# A nanobody against a transcobalamin-like C-terminal domain

The target is a transcobalamin-like C-terminal domain-containing protein from Lactobacillaceae.

Target sequence: MLKRKTLPVLLMSVFLLTGCSTQANSDHKSAKPSSVTVTYRLKNGHKTLGTKKVHVKKGAKVITGLRKAWPVKVKKGIVTAIDGRQQNEKQNKYWMYTVNGKSAKKGVEQQKVSDQGHVVFTLQKTQQ

Starting nanobody, numbered sequentially along the chain: EVQLVESGGGLVQAGGSLRLSCVASGIIIARHAIAWYRQPPGNERDWVATIEGSDTDYADSVKGRFTVSRDNAKNTLYLQMNSLEPEDTATYYCWDFNRHIWGQGTLVTVSS

Folding the sequences together gives this model.
Amino acid sequence: MLKRKTLPVLLMSVFLLTGCSTQANSDHKSAKPSSVTVTYRLKNGHKTLGTKKVHVKKGAKVITGLRKAWPVKVKKGIVTAIDGRQQNEKQNKYWMYTVNGKSAKKGVEQQKVSDQGHVVFTLQKTQQ
Amino acid sequence: EVQLVESGGGLVQAGGSLRLSCVASGIIIARHAIAWYRQPPGNERDWVATIEGSDTDYADSVKGRFTVSRDNAKNTLYLQMNSLEPEDTATYYCWDFNRHIWGQGTLVTVSS
Repeated sequence: MLKRKTLPVLLMSVFLLTGCSTQANSDHKSAKPSSVTVTYRLKNGHKTLGTKKVHVKKGAKVITGLRKAWPVKVKKGIVTAIDGRQQNEKQNKYWMYTVNGKSAKKGVEQQKVSDQGHVVFTLQKTQQ
Repeated sequence: EVQLVESGGGLVQAGGSLRLSCVASGIIIARHAIAWYRQPPGNERDWVATIEGSDTDYADSVKGRFTVSRDNAKNTLYLQMNSLEPEDTATYYCWDFNRHIWGQGTLVTVSS
């Protein structure tokens, strides 16, 4: 259906005495959301190519949300292309990623995301 | 030119131990985040462990059994594998997160 923002609805209704205004139809008054929201940003060097918010299950891996945001090629456990933009081995340009501002130390299929997390994939030159 | 060369693979019985080596050239291994990955027969490569500086991290399936370490003088990364199980059978690869380069791999076969 159409409504994607839910949680603070009933609590925010109670908190409307403090600032909530929602016309929610009571969706998600229950305590536990089944999904989390993660922001994915795609960059080429310093230039932002796109930013998308995705919804994934709690405990999802980086690769899950990335594939929801853009077409992705993975070879040998490593992302080689995003949205048709291929790595270039001759120019030492690769897709690098950060999670919440920290450089990745796990594969995209092992690194978990968190609610309100930020994942940034950057096509950039790497050095020795 | 950057090169990673794995060695030390072989056939070992379940419960046994094996130590893998990854010799690097063209980089200073102590300055990079270097990982072990493994590819079981018929499957994709899967992350095993990473070392960066003094920090180490392990996949849940190998915690307590595998230890990654580094010898900076030899520019070499090690993976000590203890209490091996048949599901540890795979080709094991080094991966450099900073340069995005793989080694050639070394085969580990764990028999029942």

Every structure and effect on binding described here is a computed estimate, presumably reasonable but never measured.

## Trial 1: I27V, T50S, N98F

The binder's Ile27 grazes target Gln128, Thr50 lies against target Lys105 and hydrogen-bonds to its backbone, and Asn98 makes a backbone hydrogen bond to target Thr126. Benchmarked against the starting design, the variant ranks about equally for predicted binding. Ser50 keeps its bond, while Phe98 trades Thr126 for contact with Gln127, so gains and losses may cancel. The start remains the incumbent.

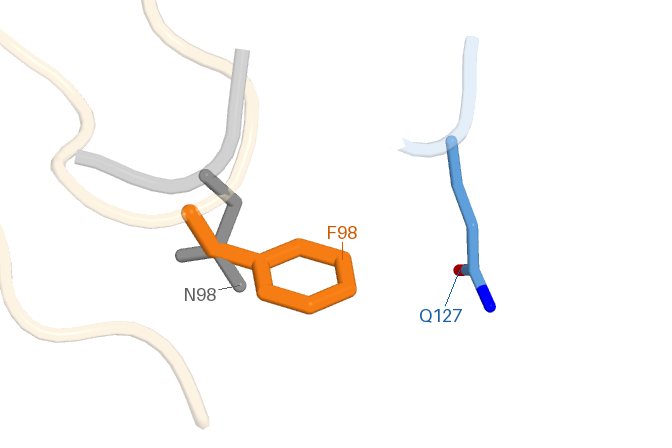
N98F beside target Gln127, with the old side chain gray, the new one orange and the target blue. These views use one predicted model apiece and draw its polar contacts as dashes; a bond that most other predictions lack is treated as absent in the text.

## Trial 2: W95I, R99Q, H100M

In the binder's CDR3 loop, Trp95 rests on target Ile78, Arg99 on Gln128, and His100 on Tyr94 and Met96. These mutations probably bring a large loss in predicted affinity. The variant cannot be placed reliably, perhaps because two rings leave a hydrophobic patch at once.

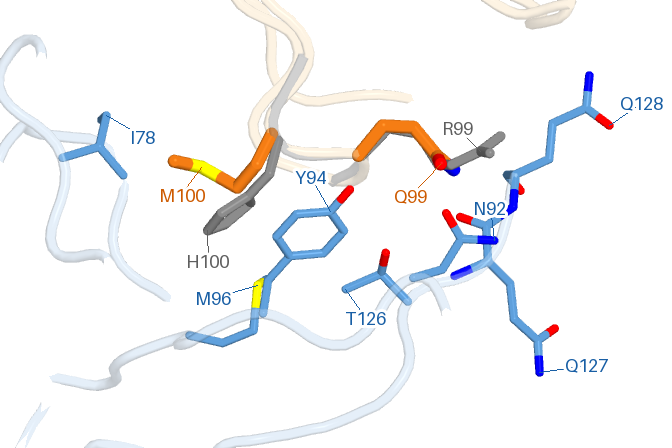
H100M and R99Q, overlaid on the earlier pose, near target Tyr94, Met96 and Gln128.

## Trial 3: I27K

Ile27, in the binder's CDR1, only brushes target Gln128. In predicted standing, I27K matches the incumbent, which stays. Lys27 finds no lasting partner, suggesting a peripheral position.

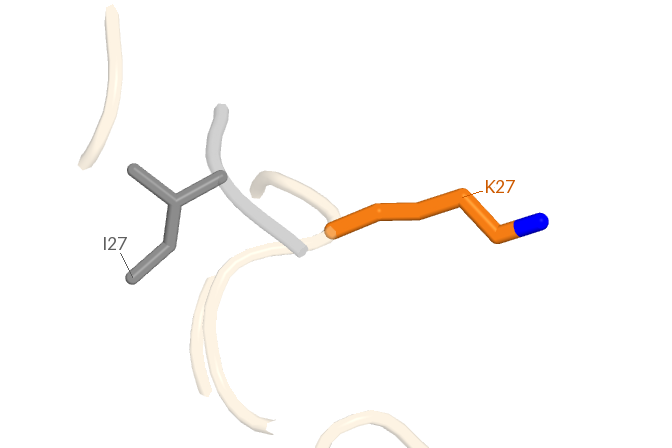
I27K, with the old binder overlaid on the new pose and no target residue close enough to draw.

## Trial 4: G26L

The backbone of binder Gly26 hydrogen-bonds to target Gln128. With G26L, the modelled hold is neither tighter nor looser, and the incumbent stays. The bond disappears, probably at little cost because the target's last residue is mobile.

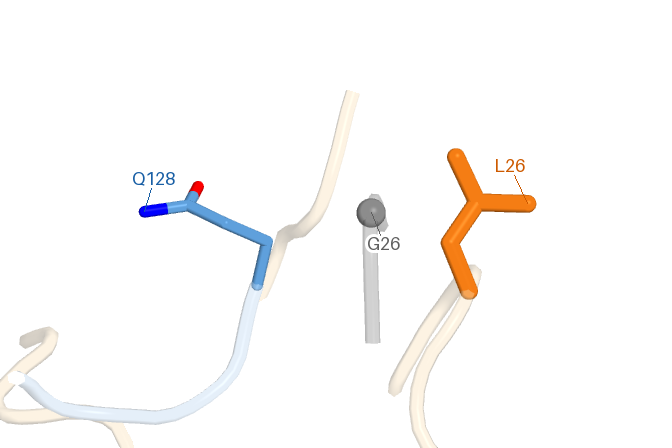
G26L beside target Gln128.

## Trial 5: G26T, D57T, H100F

Binder Gly26 bonds to target Gln128, Asp57 in CDR2 forms a salt bridge with Lys106, and His100 meets Tyr94 and Met96. The mutations are expected to weaken the complex greatly. No dependable arrangement emerges. Since position 26 has tolerated change, suspicion falls on the other two.

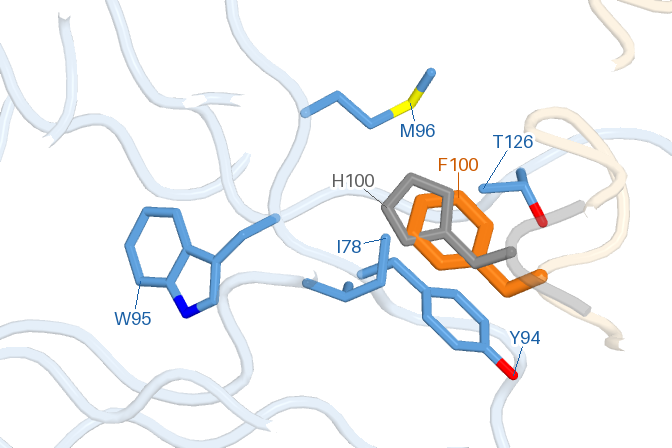
H100F near target Ile78, Tyr94 and Met96.

## Trial 6: D57Y, F97R

Binder Asp57 pairs with target Lys106, and Phe97 lies against Lys105 and Lys106. Benchmarked against the incumbent, the variant ranks higher for predicted binding and replaces it.

Tyr57 now leans on Lys105. Arg97 reaches target Met96 and hydrogen-bonds to the Ala104 backbone, despite the like charge of Lys105 nearby. Binder Tyr37 also gains contact with target Gly77. Together these may outweigh the lost salt bridge, though neither mutation can be credited alone.

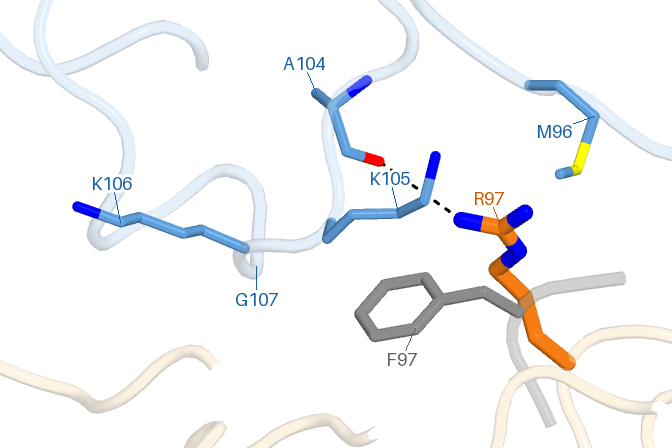
F97R among target Met96, Ala104, Lys105 and Lys106.

## Trial 7: Y57F, R99T, H100L

Binder Tyr57 contacts target Lys105, Arg99 hydrogen-bonds to Gln128, and His100 touches Tyr94. The likely reading is a steep fall in predicted affinity. The binding geometry becomes uncertain, leaving no contacts to show which mutation is responsible.

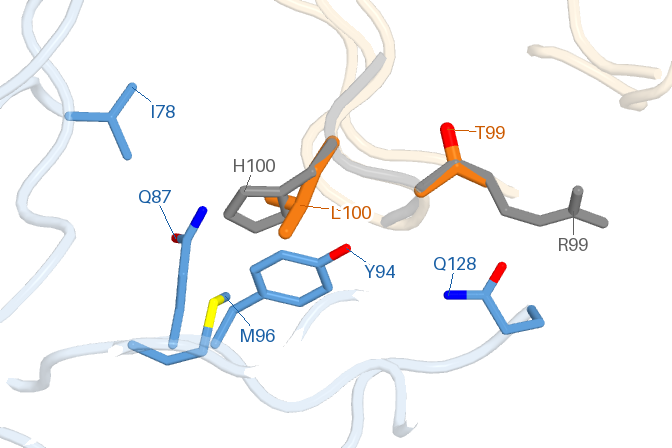
H100L and R99T, overlaid on the earlier pose, near target Tyr94, Met96 and Gln128.

## Trial 8: H100Q

Binder His100 sits against Tyr94, on a strand of the target. In predicted standing, H100Q underperforms the incumbent. Gln100 still touches Tyr94, but binder Tyr37 loses target Gly77. Glutamine may cover the aromatic ring less well, although the contacts explain little.

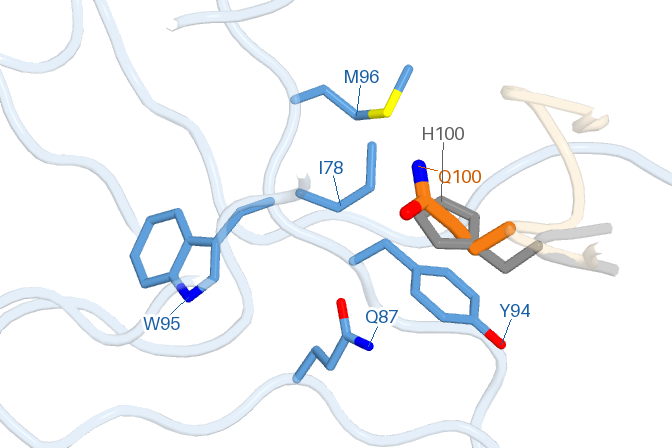
H100Q near target Ile78, Tyr94 and Met96.

## Trial 9: E52D

Glu52, in the binder's CDR2, lies along target Lys105 and forms a salt bridge with it. E52D tightens the modelled hold, and the variant becomes the incumbent. Asp52 keeps the bridge with one fewer methylene. A shorter, less flexible side chain plausibly gives up less freedom on pairing.

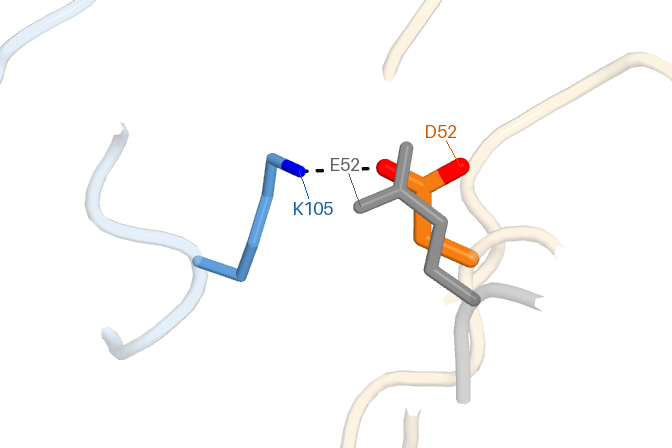
E52D beside target Lys105.

## Trial 10: Y57E

In this incumbent, binder Tyr57 rests against both target Lys105 and Lys106. Y57E is expected to weaken the complex severely. Glu57 touches both lysines but forms a salt bridge with neither. Binder Trp47 and Asp55 gain contact with Lys105, while Arg97 loses it and Trp102 leaves target Ile78. Glutamate may disturb the fit without earning a charge pair.

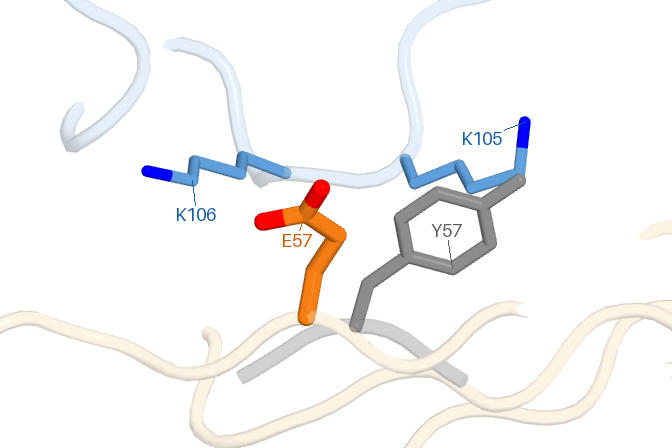
Y57E beside target Lys105 and Lys106.

## Trial 11: Y57R

This mutation again replaces the binder ring that lies against target Lys105 and Lys106. Benchmarked against the incumbent, Y57R ranks far lower for predicted binding. It settles into no trustworthy position, plausibly because the two lysines repel an arginine here.

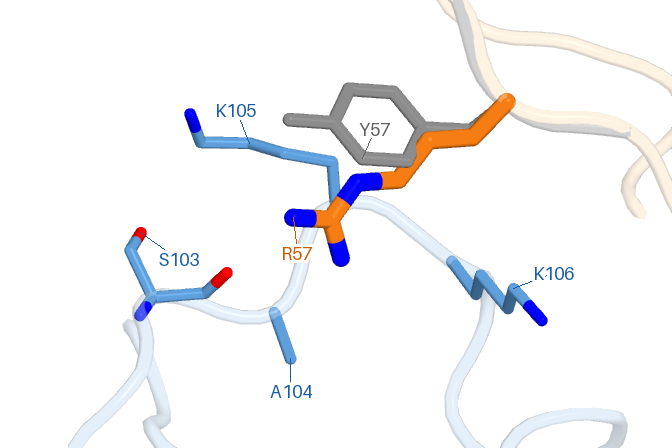
Y57R, overlaid on the earlier pose, near target Lys105 and Lys106.

## Trial 12: I28T, H100I

Binder Ile28 has no stable target contact, while His100 touches target Tyr94. The pair probably causes a large loss in predicted affinity, and the complex is poorly defined. Ile28 might support the shape of CDR1, but the two effects cannot be separated.

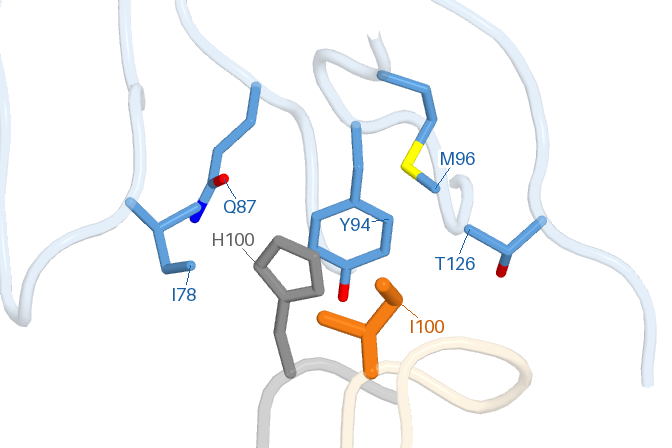
H100I near target Ile78, Tyr94 and Met96.

## Trial 13: Y57D, R97W, H100R

Binder Tyr57 contacts target Lys105 and Lys106, Arg97 contacts Met96 and Lys105, and His100 contacts Tyr94. In predicted standing, this set matches the incumbent, which is retained.

Asp57 restores the salt bridge to Lys106. Trp97 spans target Ile78 and both lysines and bonds to the Lys105 backbone, while Arg100 stays on Tyr94. The loss of binder Asp52's salt bridge and Asn98's backbone bond may offset these gains.

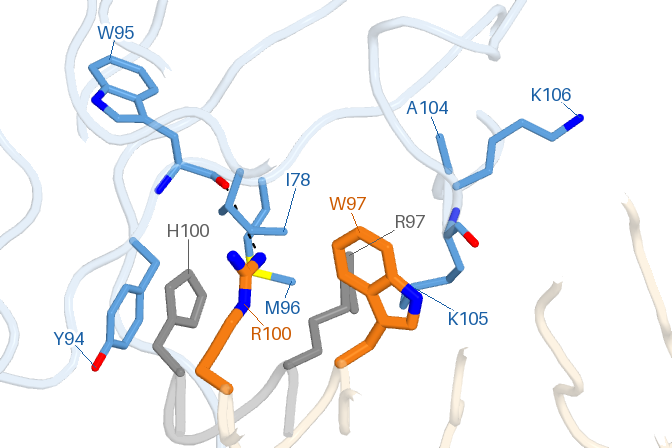
R97W and H100R near target Ile78, Tyr94, Lys105 and Lys106.

## Trial 14: Y58L, R99E

Binder Tyr58 skims target Lys106, and Arg99 hydrogen-bonds to Gln128. With both mutations, the modelled hold is much looser, and no clear docking results. Either the charge reversal or the loss of a ring that may brace CDR2 could be responsible.

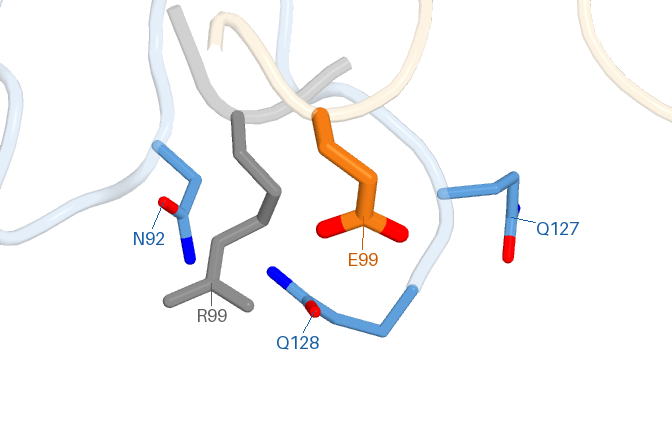
R99E near target Asn92, Gln127 and Gln128.

## Trial 15: A30S

Ala30, in the binder's CDR1, makes no persistent contact with the target. A30S is expected to leave the complex essentially unchanged, so the incumbent stays. Ser30 also finds no partner, which probably makes its hydroxyl immaterial.

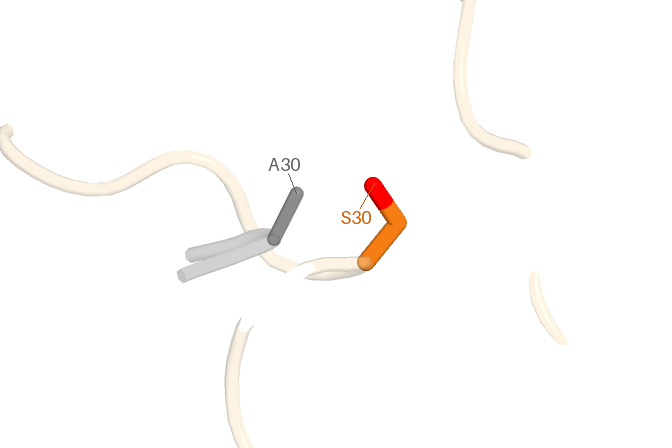
A30S, with no target residue close enough to draw.

## Trial 16: H32Y, Y57D, Y58A

Binder His32 touches target Gln128, Tyr57 lies on Lys105 and Lys106, and Tyr58 just reaches Lys106. Benchmarked against the incumbent, the variant ranks far lower for predicted binding, and its placement is unresolved. Asp57 has been tolerated in other combinations, so the trouble may lie in the accompanying mutations or in losing two neighboring rings together.

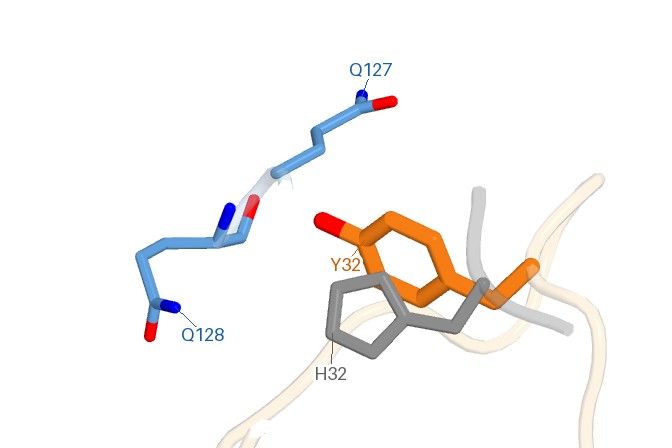
H32Y, overlaid on the earlier pose, near target Gln127 and Gln128.

## Trial 17: A33I, R99K, H100I

Binder Ala33 has no steady partner, Arg99 bonds to target Gln128, and His100 meets Tyr94. The likely reading is a gain in predicted affinity, and the variant becomes the incumbent.

Ile33 now reaches target Lys105, while Arg97 no longer sits close to that like charge. Lys99 releases Gln128, and Ile100 keeps contact with Tyr94. Nonpolar cover for the stem of Lys105 may help, but no mutation is isolated. Ile100 is evidently acceptable here, so the loss in trial 12 may reflect I28T or the different context.

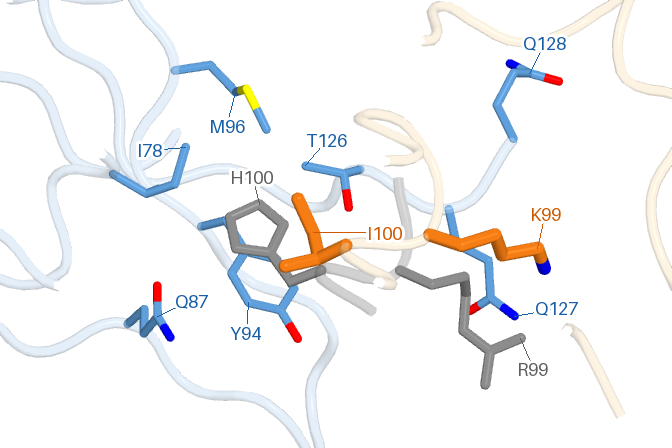
H100I and R99K near target Tyr94, Met96 and Gln128.

## Trial 18: R97N

Binder Arg97 lies on target Met96 and hydrogen-bonds to Ser103 and the Ala104 backbone. In predicted standing, R97N falls far below the incumbent, with no reliable binding mode. Asparagine is probably too short to fill a space that phenylalanine, tryptophan and arginine have each occupied.

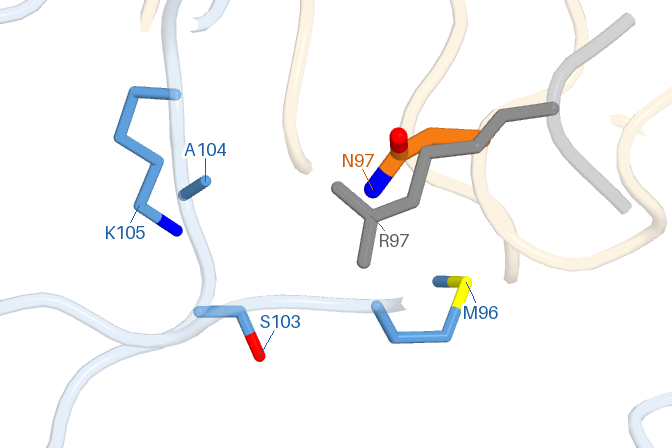
R97N near target Met96, Ser103, Ala104 and Lys105.

## Trial 19: T50D, Y57Q

Binder Thr50 and Tyr57 both touch target Lys105, and Thr50 also bonds to its backbone. The mutations make the modelled hold much looser, and the variant's position is uncertain. Removing a hydroxyl and a ring from around the same lysine may explain this, though their shares are unknown.

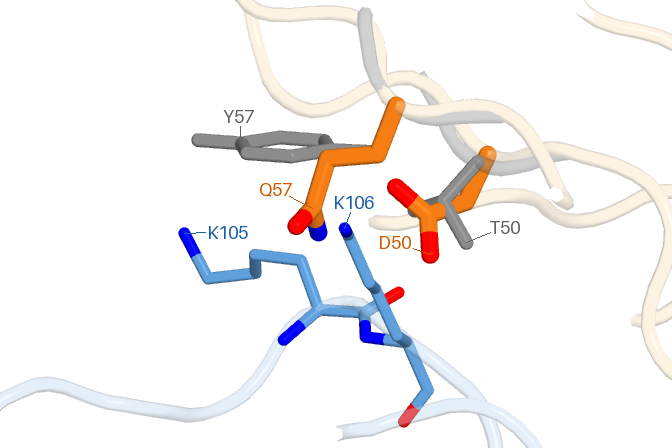
Y57Q and T50D, overlaid on the earlier pose, near target Lys105 and Lys106.

## The final design

The best design comes from trial 17 and carries A33I, E52D, D57Y, F97R, R99K and H100I. Its predicted binding is far better than that of the start, and its interface is modelled with confidence.

Final sequence: EVQLVESGGGLVQAGGSLRLSCVASGIIIARHIIAWYRQPPGNERDWVATIDGSDTYYADSVKGRFTVSRDNAKNTLYLQMNSLEPEDTATYYCWDRNKIIWGQGTLVTVSS

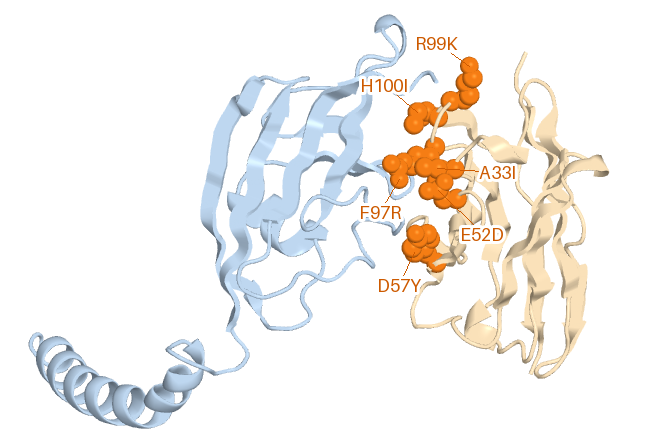
The whole final complex, with the target pale blue, the binder pale orange and side chains that differ from the start as orange spheres.

## What the target asks of a binder

The predictions favor surrounding target Lys105 with complementary groups: a short acid at binder position 52, a hydroxyl at 50, and nonpolar surface from Ile33 and Tyr57. Position 97 appears to need a large side chain, and arginine there reaches target Met96, Ser103 and Ala104.

On the target's strands, the favored design keeps Tyr37, Trp95 and Trp102 against target Ile78, and Ile100 against Tyr94. In the binder's framework, Trp47 covers target Lys106, Gly107 and Gln110, and Asp60 pairs with Lys112, though neither is tested by mutation. Binder positions 26, 27 and 30 tolerate the single mutations tried, and bonds to target Gln128 seem dispensable.

The predictions argue against arginine or glutamate at binder position 57, asparagine at 97 and, less strongly, glutamine at 100. Although the target's loop is rich in lysine, an added acid is no sure gain, and seems useful only where it can form a salt bridge.